# Nanobody variants against a CARD domain-containing protein

The target is a CARD domain-containing protein from Oryzias melastigma.

Target sequence: FSAQNLREIRPKFIENVSDPTLKKLLLKLRQCEVITSNEEEKVRAPELKSERARILFDTVKNKGEKASSILMKSLQEEDEFCFDNLMLGIDQ

Starting nanobody, numbered sequentially along the chain: QVQLVESGGGLVQAGGSLRLSCAASRRLSDNFAVAWFRQAPGKEREFVAKIKWSDGSTTYGDSVKGRFTISRDKGKNTVYLQMDSLKPEDTAVYYCAALERSYSRDLLYYTIYWGQGTQVTVSS

The predicted pose of the binder on its target:
Amino acid sequence: FSAQNLREIRPKFIENVSDPTLKKLLLKLRQCEVITSNEEEKVRAPELKSERARILFDTVKNKGEKASSILMKSLQEEDEFCFDNLMLGIDQ
Amino acid sequence: QVQLVESGGGLVQAGGSLRLSCAASRRLSDNFAVAWFRQAPGKEREFVAKIKWSDGSTTYGDSVKGRFTISRDKGKNTVYLQMDSLKPEDTAVYYCAALERSYSRDLLYYTIYWGQGTQVTVSS
Repeated sequence: FSAQNLREIRPKFIENVSDPTLKKLLLKLRQCEVITSNEEEKVRAPELKSERARILFDTVKNKGEKASSILMKSLQEEDEFCFDNLMLGIDQ
Repeated sequence: QVQLVESGGGLVQAGGSLRLSCAASRRLSDNFAVAWFRQAPGKEREFVAKIKWSDGSTTYGDSVKGRFTISRDKGKNTVYLQMDSLKPEDTAVYYCAALERSYSRDLLYYTIYWGQGTQVTVSS
């Protein structure tokens, strides 16, 4: 996943990812050791789902292209509807 | 590269039916999903329906659920949108889009192909 692709999908991910999907993504990224337990705590801390989504996305993005590809592969596996809508530019 | 050509648009009376087709220029693999979108004058593009090429599973926009049916014919490399109980609000240019997903060396590659659109006009 290129930096340009991530910039384009970031606002839609933050707005549209569901809380159950976010929890599944956190579990998967911890199991794959993409994020640390400290990073997971920071992602879980905000009360707003949108803030949790933002912190997760940016934490993974800042770790590089391979980490970002693992996030997006995990999203595809856990919520293919959300993944396809992000890629196609759908606001649902 | 995939080229998509929509057809089947036209003028129809409210309550009528129309069937749109989206023909792909080459065989689609199971890595594809195909979707229909529409755009009315002065409005943003709206999701209509999506079909997963591999298993044929479908998703519909709320405004068309129960009235429209998306389907595919793998042999003809074509996706269809059957539109029933048409309303004037369904008037729009309808676009076909294909999402191709692939992996190489753990990197996700993603390509969207768009058709040029076909006009659907529903008169009262």

All structures, and all effects on binding, are computed from a model's assessment of the interface rather than measured.

## K50Y/L108I/Y110P

In the starting binder, K50 in CDR2 forms a salt bridge with target D84. In CDR3, L108 rests on target F1 and F83, while Y110 lies against target M87 and hydrogen-bonds to the backbone of M87 and L88.

Predicted affinity rises sharply, and this variant becomes the reference. The pose shifts: Y50 meets target F81 and hydrogen-bonds to D84, I108 only grazes F1, and P110 stays on M87. Binder Y109 gains target F1 and M87. Proline may stiffen the loop in a useful shape, but no replacement is isolated.

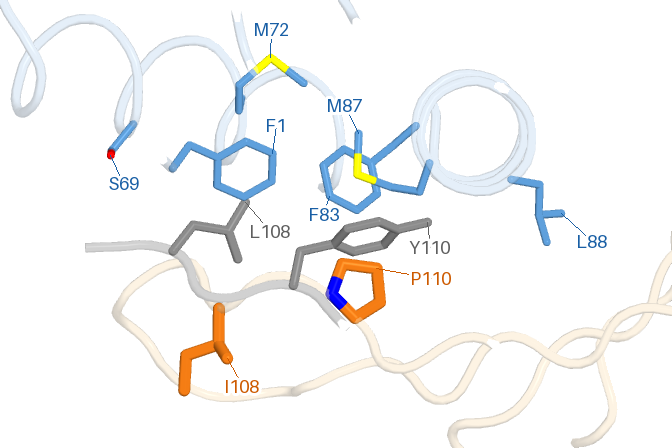
L108I and Y110P near target F1, F83, M87 and L88, with old side chains gray, new ones orange and target residues blue. Here and below, any dashes link polar atoms that lie close in one sampled model; a bond that most other predictions lack is treated as absent in the text.

## Y50F/P110G/I112Y

Binder Y50 contacts target F81 and D84. In CDR3, P110 sits on target M87, and I112 on M87, L88 and D91.

The predicted effect is strongly negative, and no reliable pose emerges. Losing the hydroxyl that bonds to target D84, loosening the loop with glycine or adding bulk at 112 could each contribute.

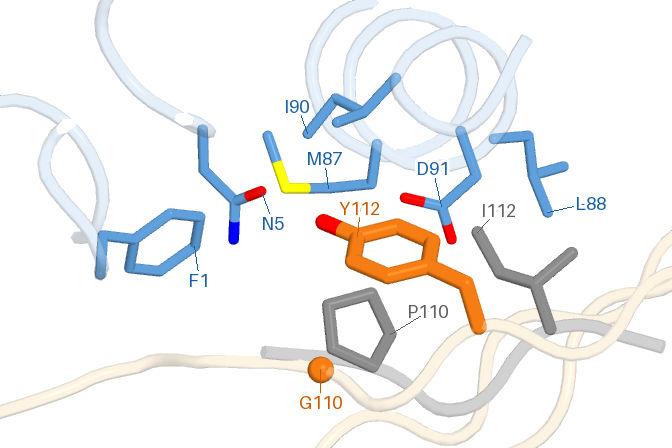
I112Y and P110G with target M87, L88, I90 and D91.

## Y50K/P110Y/I112P

Two replacements restore starting residues, removing binder Y50 from target F81 and D84 and binder P110 from M87. The third puts proline where I112 touches target M87, L88 and D91.

The variant scores far below the reference and cannot be placed with confidence. The starting design accommodates both K50 and Y110, which casts suspicion on P112, perhaps through backbone distortion, although I108 also differs from the start.

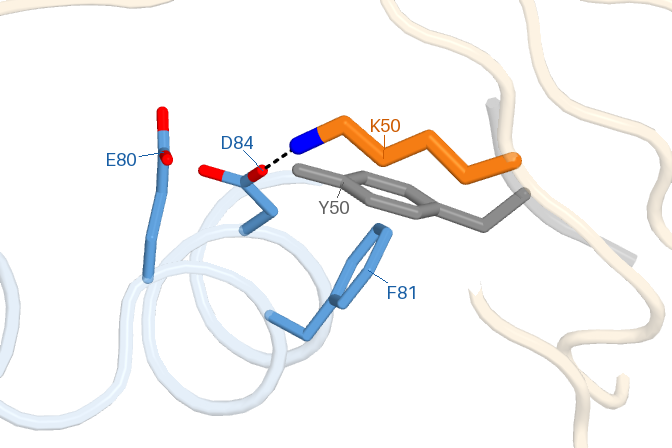
Y50K beside target E80, F81 and D84.

## Y50R/A97G/S104N

Binder Y50 hydrogen-bonds to target D84. In CDR3, A97 brushes target L88, and S104 makes a backbone hydrogen bond with target K73.

Predicted affinity falls steeply. R50 still lies against target F81 and D84 but bonds to N85 instead. G97 remains marginal, N104 has no stable contact, and binder F47 leaves target F81. The lost bonds to D84 and K73 may outweigh the new one.

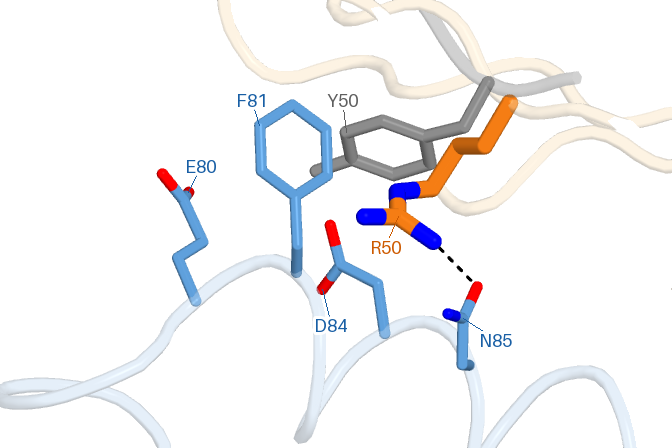
Y50R among target E80, F81, D84 and N85.

## L99F/R101S/S104Y

All three positions lie in CDR3. Binder L99 rests on target D84 and L88, R101 forms salt bridges with E80 and D84, and S104 bonds to K73.

The result is a large drop in predicted affinity. F99 keeps the leucine's partners, but S101 only skims target Q76 and F83, and Y104 finds no lasting partner. Binder Y109 also loses target F1 and M87. Removing the positive charge facing two acidic residues is a plausible cause.

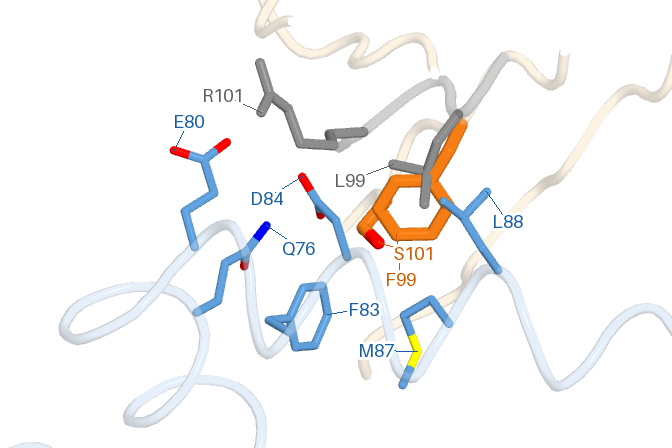
L99F and R101S with target E80, F83, D84 and L88.

## Y50F/L99F/S104D

The outgoing binder residues are Y50, on target F81 and D84; L99, on D84 and L88; and S104, bonded to K73.

This combination scores far below the reference, with no dependable pose. Y50F and L99F have each appeared in another unfavorable variant, but never alone, so the responsible replacement remains unclear.

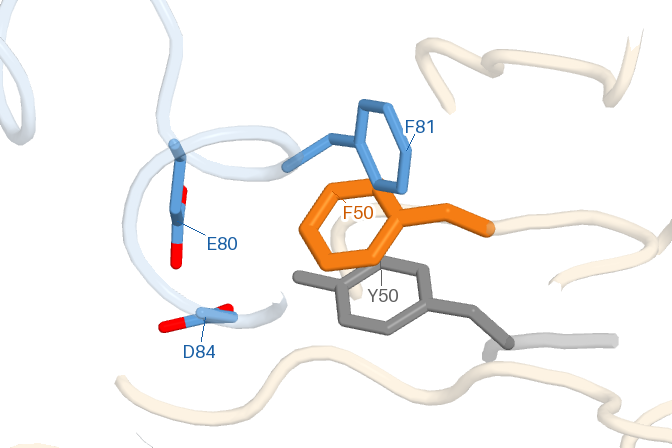
Y50F next to target E80, F81 and D84.

## R101K

Binder R101 lies against target E80 and forms salt bridges with both E80 and D84.

The predicted effect is positive, and the variant is the new reference. K101 keeps both salt bridges and now lies against target D84. Since the charge is unchanged, the gain probably reflects how the smaller lysine fits between the two carboxylates in this setting.

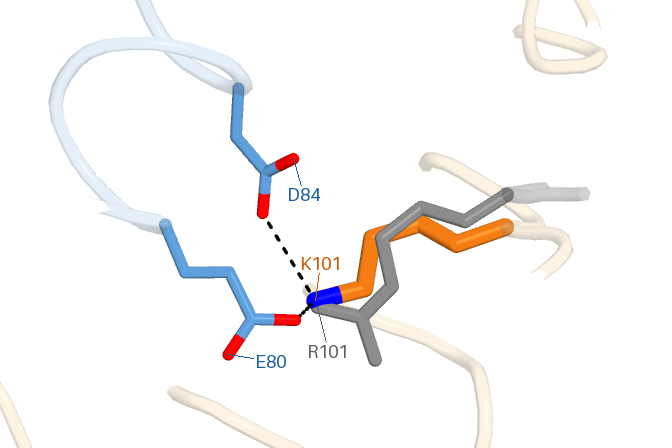
R101K with target E80 and D84.

## A33V

Binder A33, in CDR1, makes only glancing contact with target D84.

Predicted affinity falls. V33 sits more firmly against target D84, and binder L99, K101 and Y103 gain contacts. However, binder Y109 loses target F1, and I112 loses M87 and D91. In this background, the extra bulk may unsettle the far end of CDR3.

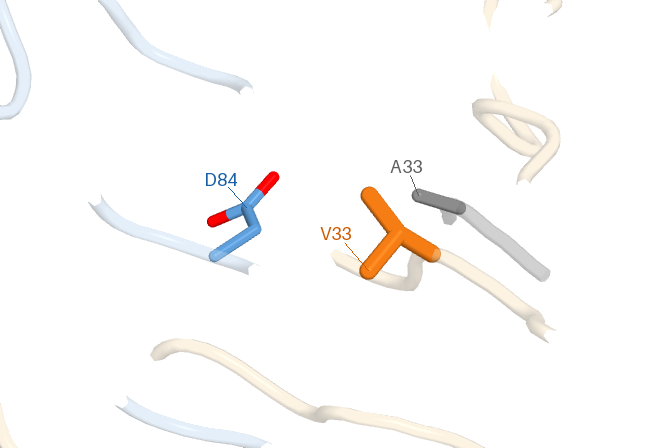
A33V beside target D84.

## A33V/Y50K/I108G

Binder A33 grazes target D84, Y50 contacts F81 and D84, and I108 has no persistent target contact.

The variant scores above the reference and replaces it. V33 lightly touches target D84 and L88, and G108 brushes F1. K50 hydrogen-bonds to target N85 and rests on I90, rather than recovering its original salt bridge. Binder framework residues F37 and F47 also gain target I90. Because A33V alone is unfavorable, the gain must involve at least one other replacement, perhaps by reseating the framework on I90.

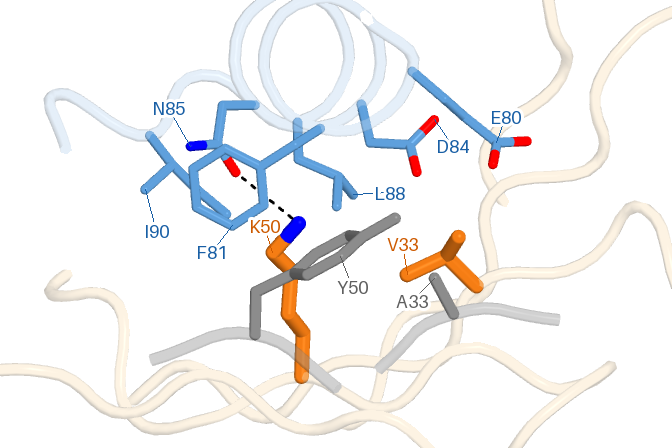
Y50K and A33V with target D84, N85, L88 and I90.

## L99A/L107S/G108I

Within CDR3, L99 covers target D84, M87 and L88, L107 leans on K73, and G108 barely reaches F1.

The predicted effect is strongly negative, and the pose is uncertain. Isoleucine at 108 was tolerated in earlier references, so shortening the two leucines, and giving up their nonpolar packing, seems the likelier cause.

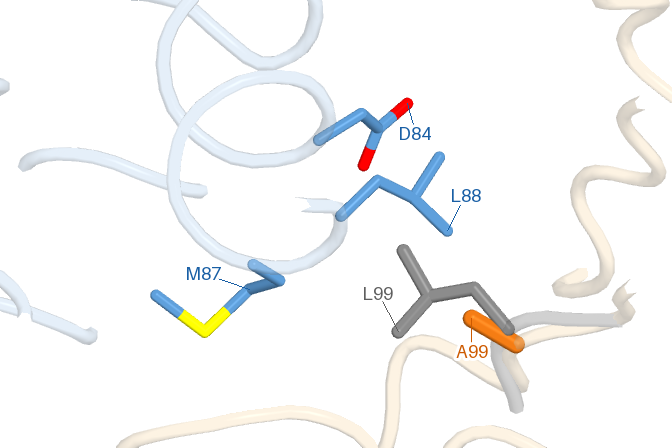
L99A, laid onto the reference pose, with target D84, M87 and L88.

## A35L/K50L/Y109V

Binder A35 in CDR1 just touches target L88, K50 engages N85 and I90, and Y109 in CDR3 spans F1, N5 and M87.

Predicted affinity falls markedly. L35 settles on target L88, but L50 only skims F81 and D84, and V109 trades M87 for I90. Binder F37 and F47 both leave target I90. Losing that framework packing and the bond to N85 may cost more than L35 adds.

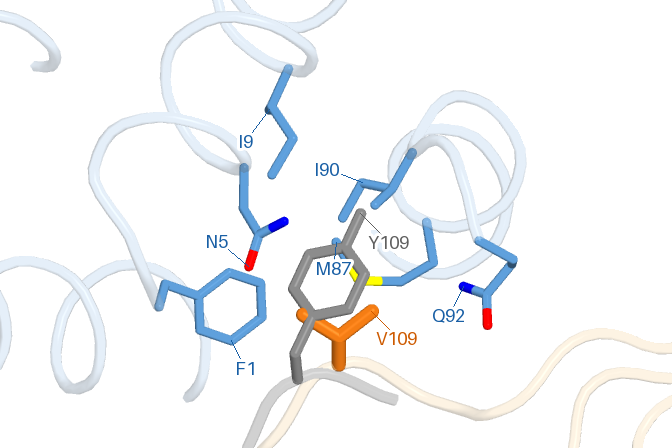
Y109V near target F1, N5, M87 and I90.

## A35E/T59F/Y109D

Binder A35 is close to target L88, T59 in CDR2 rests on F81, and Y109 lies across F1, N5 and M87.

The variant scores far below the reference and yields no trustworthy pose. Two carboxylates are introduced opposite largely nonpolar surface, where shedding water is likely to be costly. The part played by F59 is unresolved.

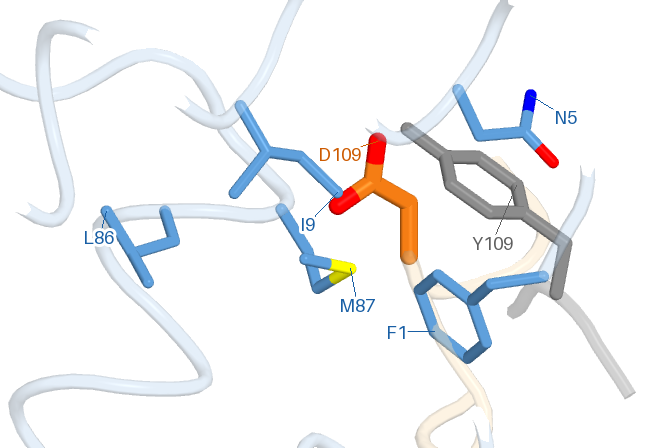
Y109D, laid onto the reference pose, with target F1, N5 and M87.

## L107Y/Y109P/I112F

In CDR3, L107 contacts target K73, Y109 contacts F1, N5 and M87, and I112 grazes M87.

The predicted effect is negative. Y107 moves to target S69 and I70, with a backbone hydrogen bond to S69, and F112 rests on M87 and L88. P109 retains only target F1. The new aromatic contacts apparently do not offset the changes elsewhere, which may include a loop strained by adjacent prolines.

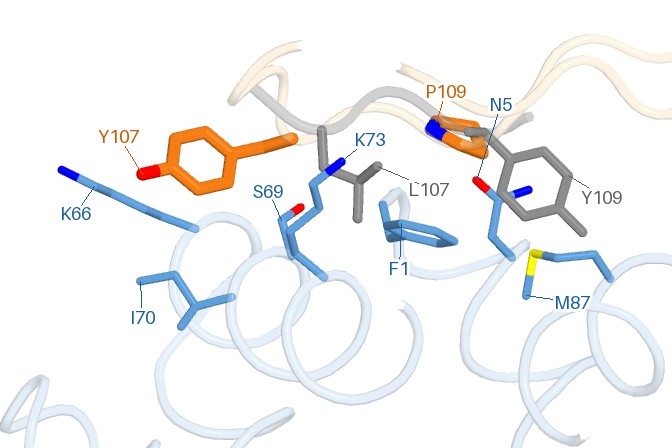
L107Y and Y109P with target F1, S69, I70 and K73.

## T59D/L107F/I112A

Binder T59 sits on target F81, L107 on K73, and I112 at the edge of M87.

Predicted affinity falls. F107 spreads over target F1, S69, M72, K73, Q76 and F83, yet A112 loses steady contact and binder L99 leaves target D84. D59 remains on target F81, where a charge may suit the ring poorly. Broader contact at one position does not ensure a better overall prediction.

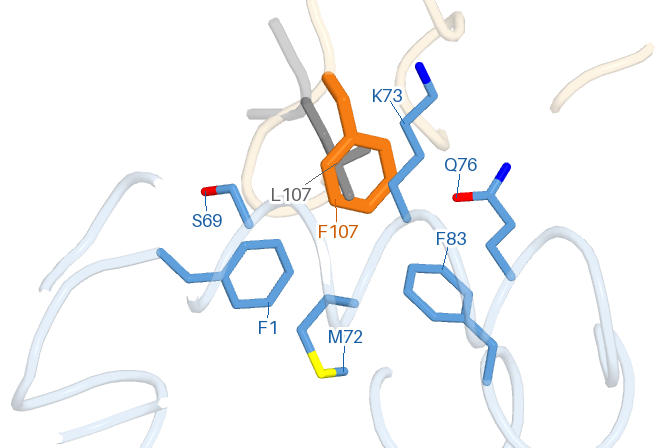
L107F among target F1, S69, M72, K73, Q76 and F83.

## K101R/S102A/Y109L

Binder K101 pairs with target E80 and D84 and rests on F83. Its neighbor S102 brushes target Q76, while Y109 covers F1, N5 and M87.

Predicted affinity is essentially unchanged, and the reference is kept. R101 preserves both salt bridges, A102 still brushes target Q76, and L109 retains only F1. The full reach of tyrosine at 109 thus seems dispensable here, although opposing effects could cancel.

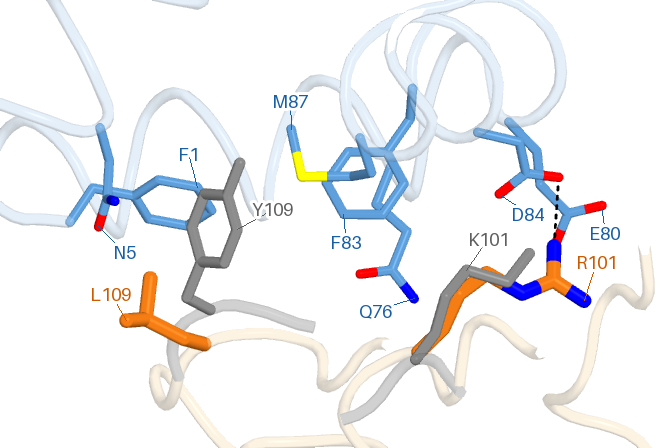
K101R and Y109L with target F1, E80, F83 and D84.

## V33R

Binder V33 lightly touches target D84 and L88.

The variant scores below the reference. R33 forms salt bridges with target E80 and D84, while binder K50 loses target I90. Binder K101 already pairs with both acids, and K52 with E80, so another cation may crowd the site more than it helps.

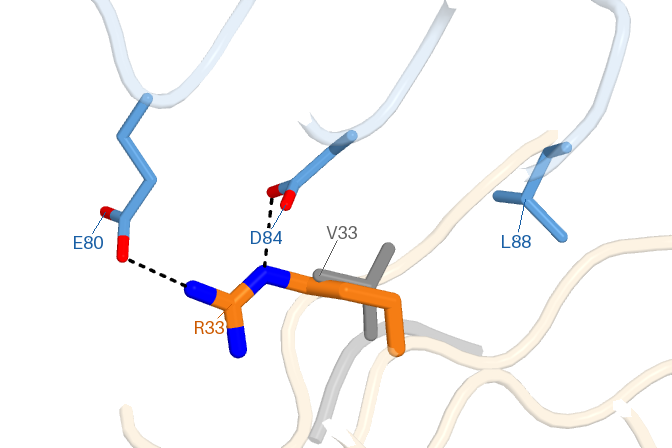
V33R with target E80, D84 and L88.

## K50T

Binder K50 hydrogen-bonds to target N85 and lies along I90.

The predicted effect is negative. T50 only grazes target L88 and I90 and lacks the bond to N85, a loss that new contacts from binder Y103 to target Q76 and E80 do not recover. Threonine is probably too short to do the lysine's job.

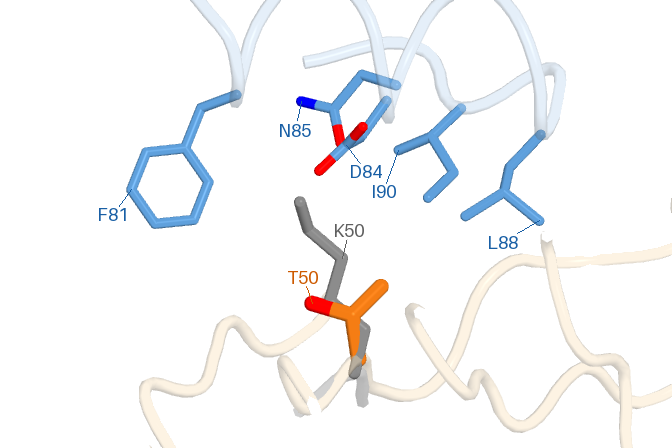
K50T near target N85, L88 and I90.

## K50F/K101R/I112V

Binder K50 engages target N85 and I90, K101 contacts E80, F83 and D84, and I112 skims M87.

Predicted affinity falls far below that of the reference. F50 rests on target F81 with no hydrogen bond, R101 keeps its salt bridges but leaves F83, and V112 meets L88. K101R was tolerated in an earlier combination, so losing the polar contact at 50 is the leading, though unproven, explanation.

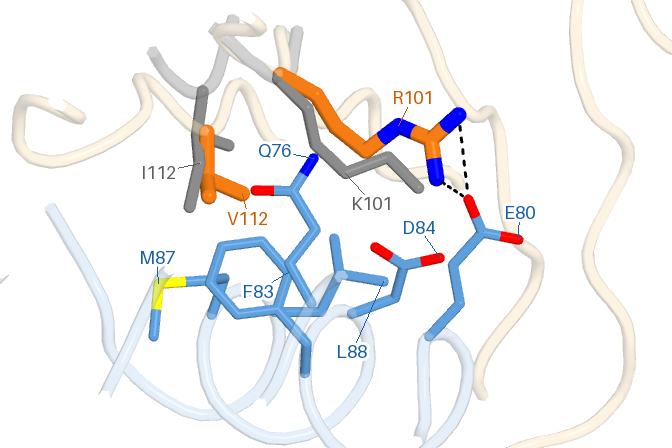
K101R and I112V with target E80, F83, D84 and L88.

## Final design and the target's preferences

The best design is the reference established by A33V/Y50K/I108G. It differs from the start by A33V/R101K/L108G/Y110P, scores far above it and has a confidently predicted interface.

Final sequence: QVQLVESGGGLVQAGGSLRLSCAASRRLSDNFVVAWFRQAPGKEREFVAKIKWSDGSTTYGDSVKGRFTISRDKGKNTVYLQMDSLKPEDTAVYYCAALEKSYSRDLGYPTIYWGQGTQVTVSS

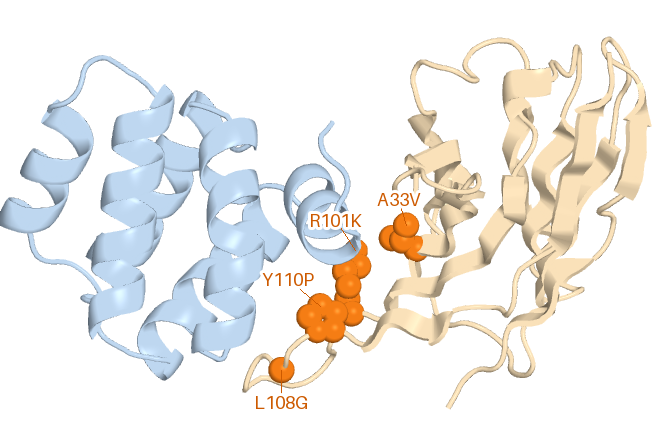
The final complex, with the target pale blue, the binder pale orange and side chains that differ from the start as orange spheres.

The predictions favor positive charge opposite the helical target residues E80 and D84. Binder K101 pairs with both, and K52 with E80. Lysine at 101 beats arginine in the only direct comparison, while an extra arginine at 33 is unfavorable.

They also favor nonpolar cover for target F1, F83, M87, L88 and I90. Binder L99, Y109 and P110 supply this from CDR3, and F37 and F47 from the framework. At the edges, binder T59 rests on target F81 and L107 on K73.

Binder position 50 does best with a long side chain able to hydrogen-bond: tyrosine to target D84, or lysine to N85 in the final setting. That ability is no guarantee, as the arginine variant shows, and valine at 33 likewise depends on its surroundings. Position 108 needs no side chain in the final design.

The predictions argue against shortening K50 to threonine. More tentatively, because these replacements come only in groups, they disfavor purely nonpolar residues at 50, loss of charge at 101, acidic residues facing the nonpolar patch, and replacement of L99 or P110.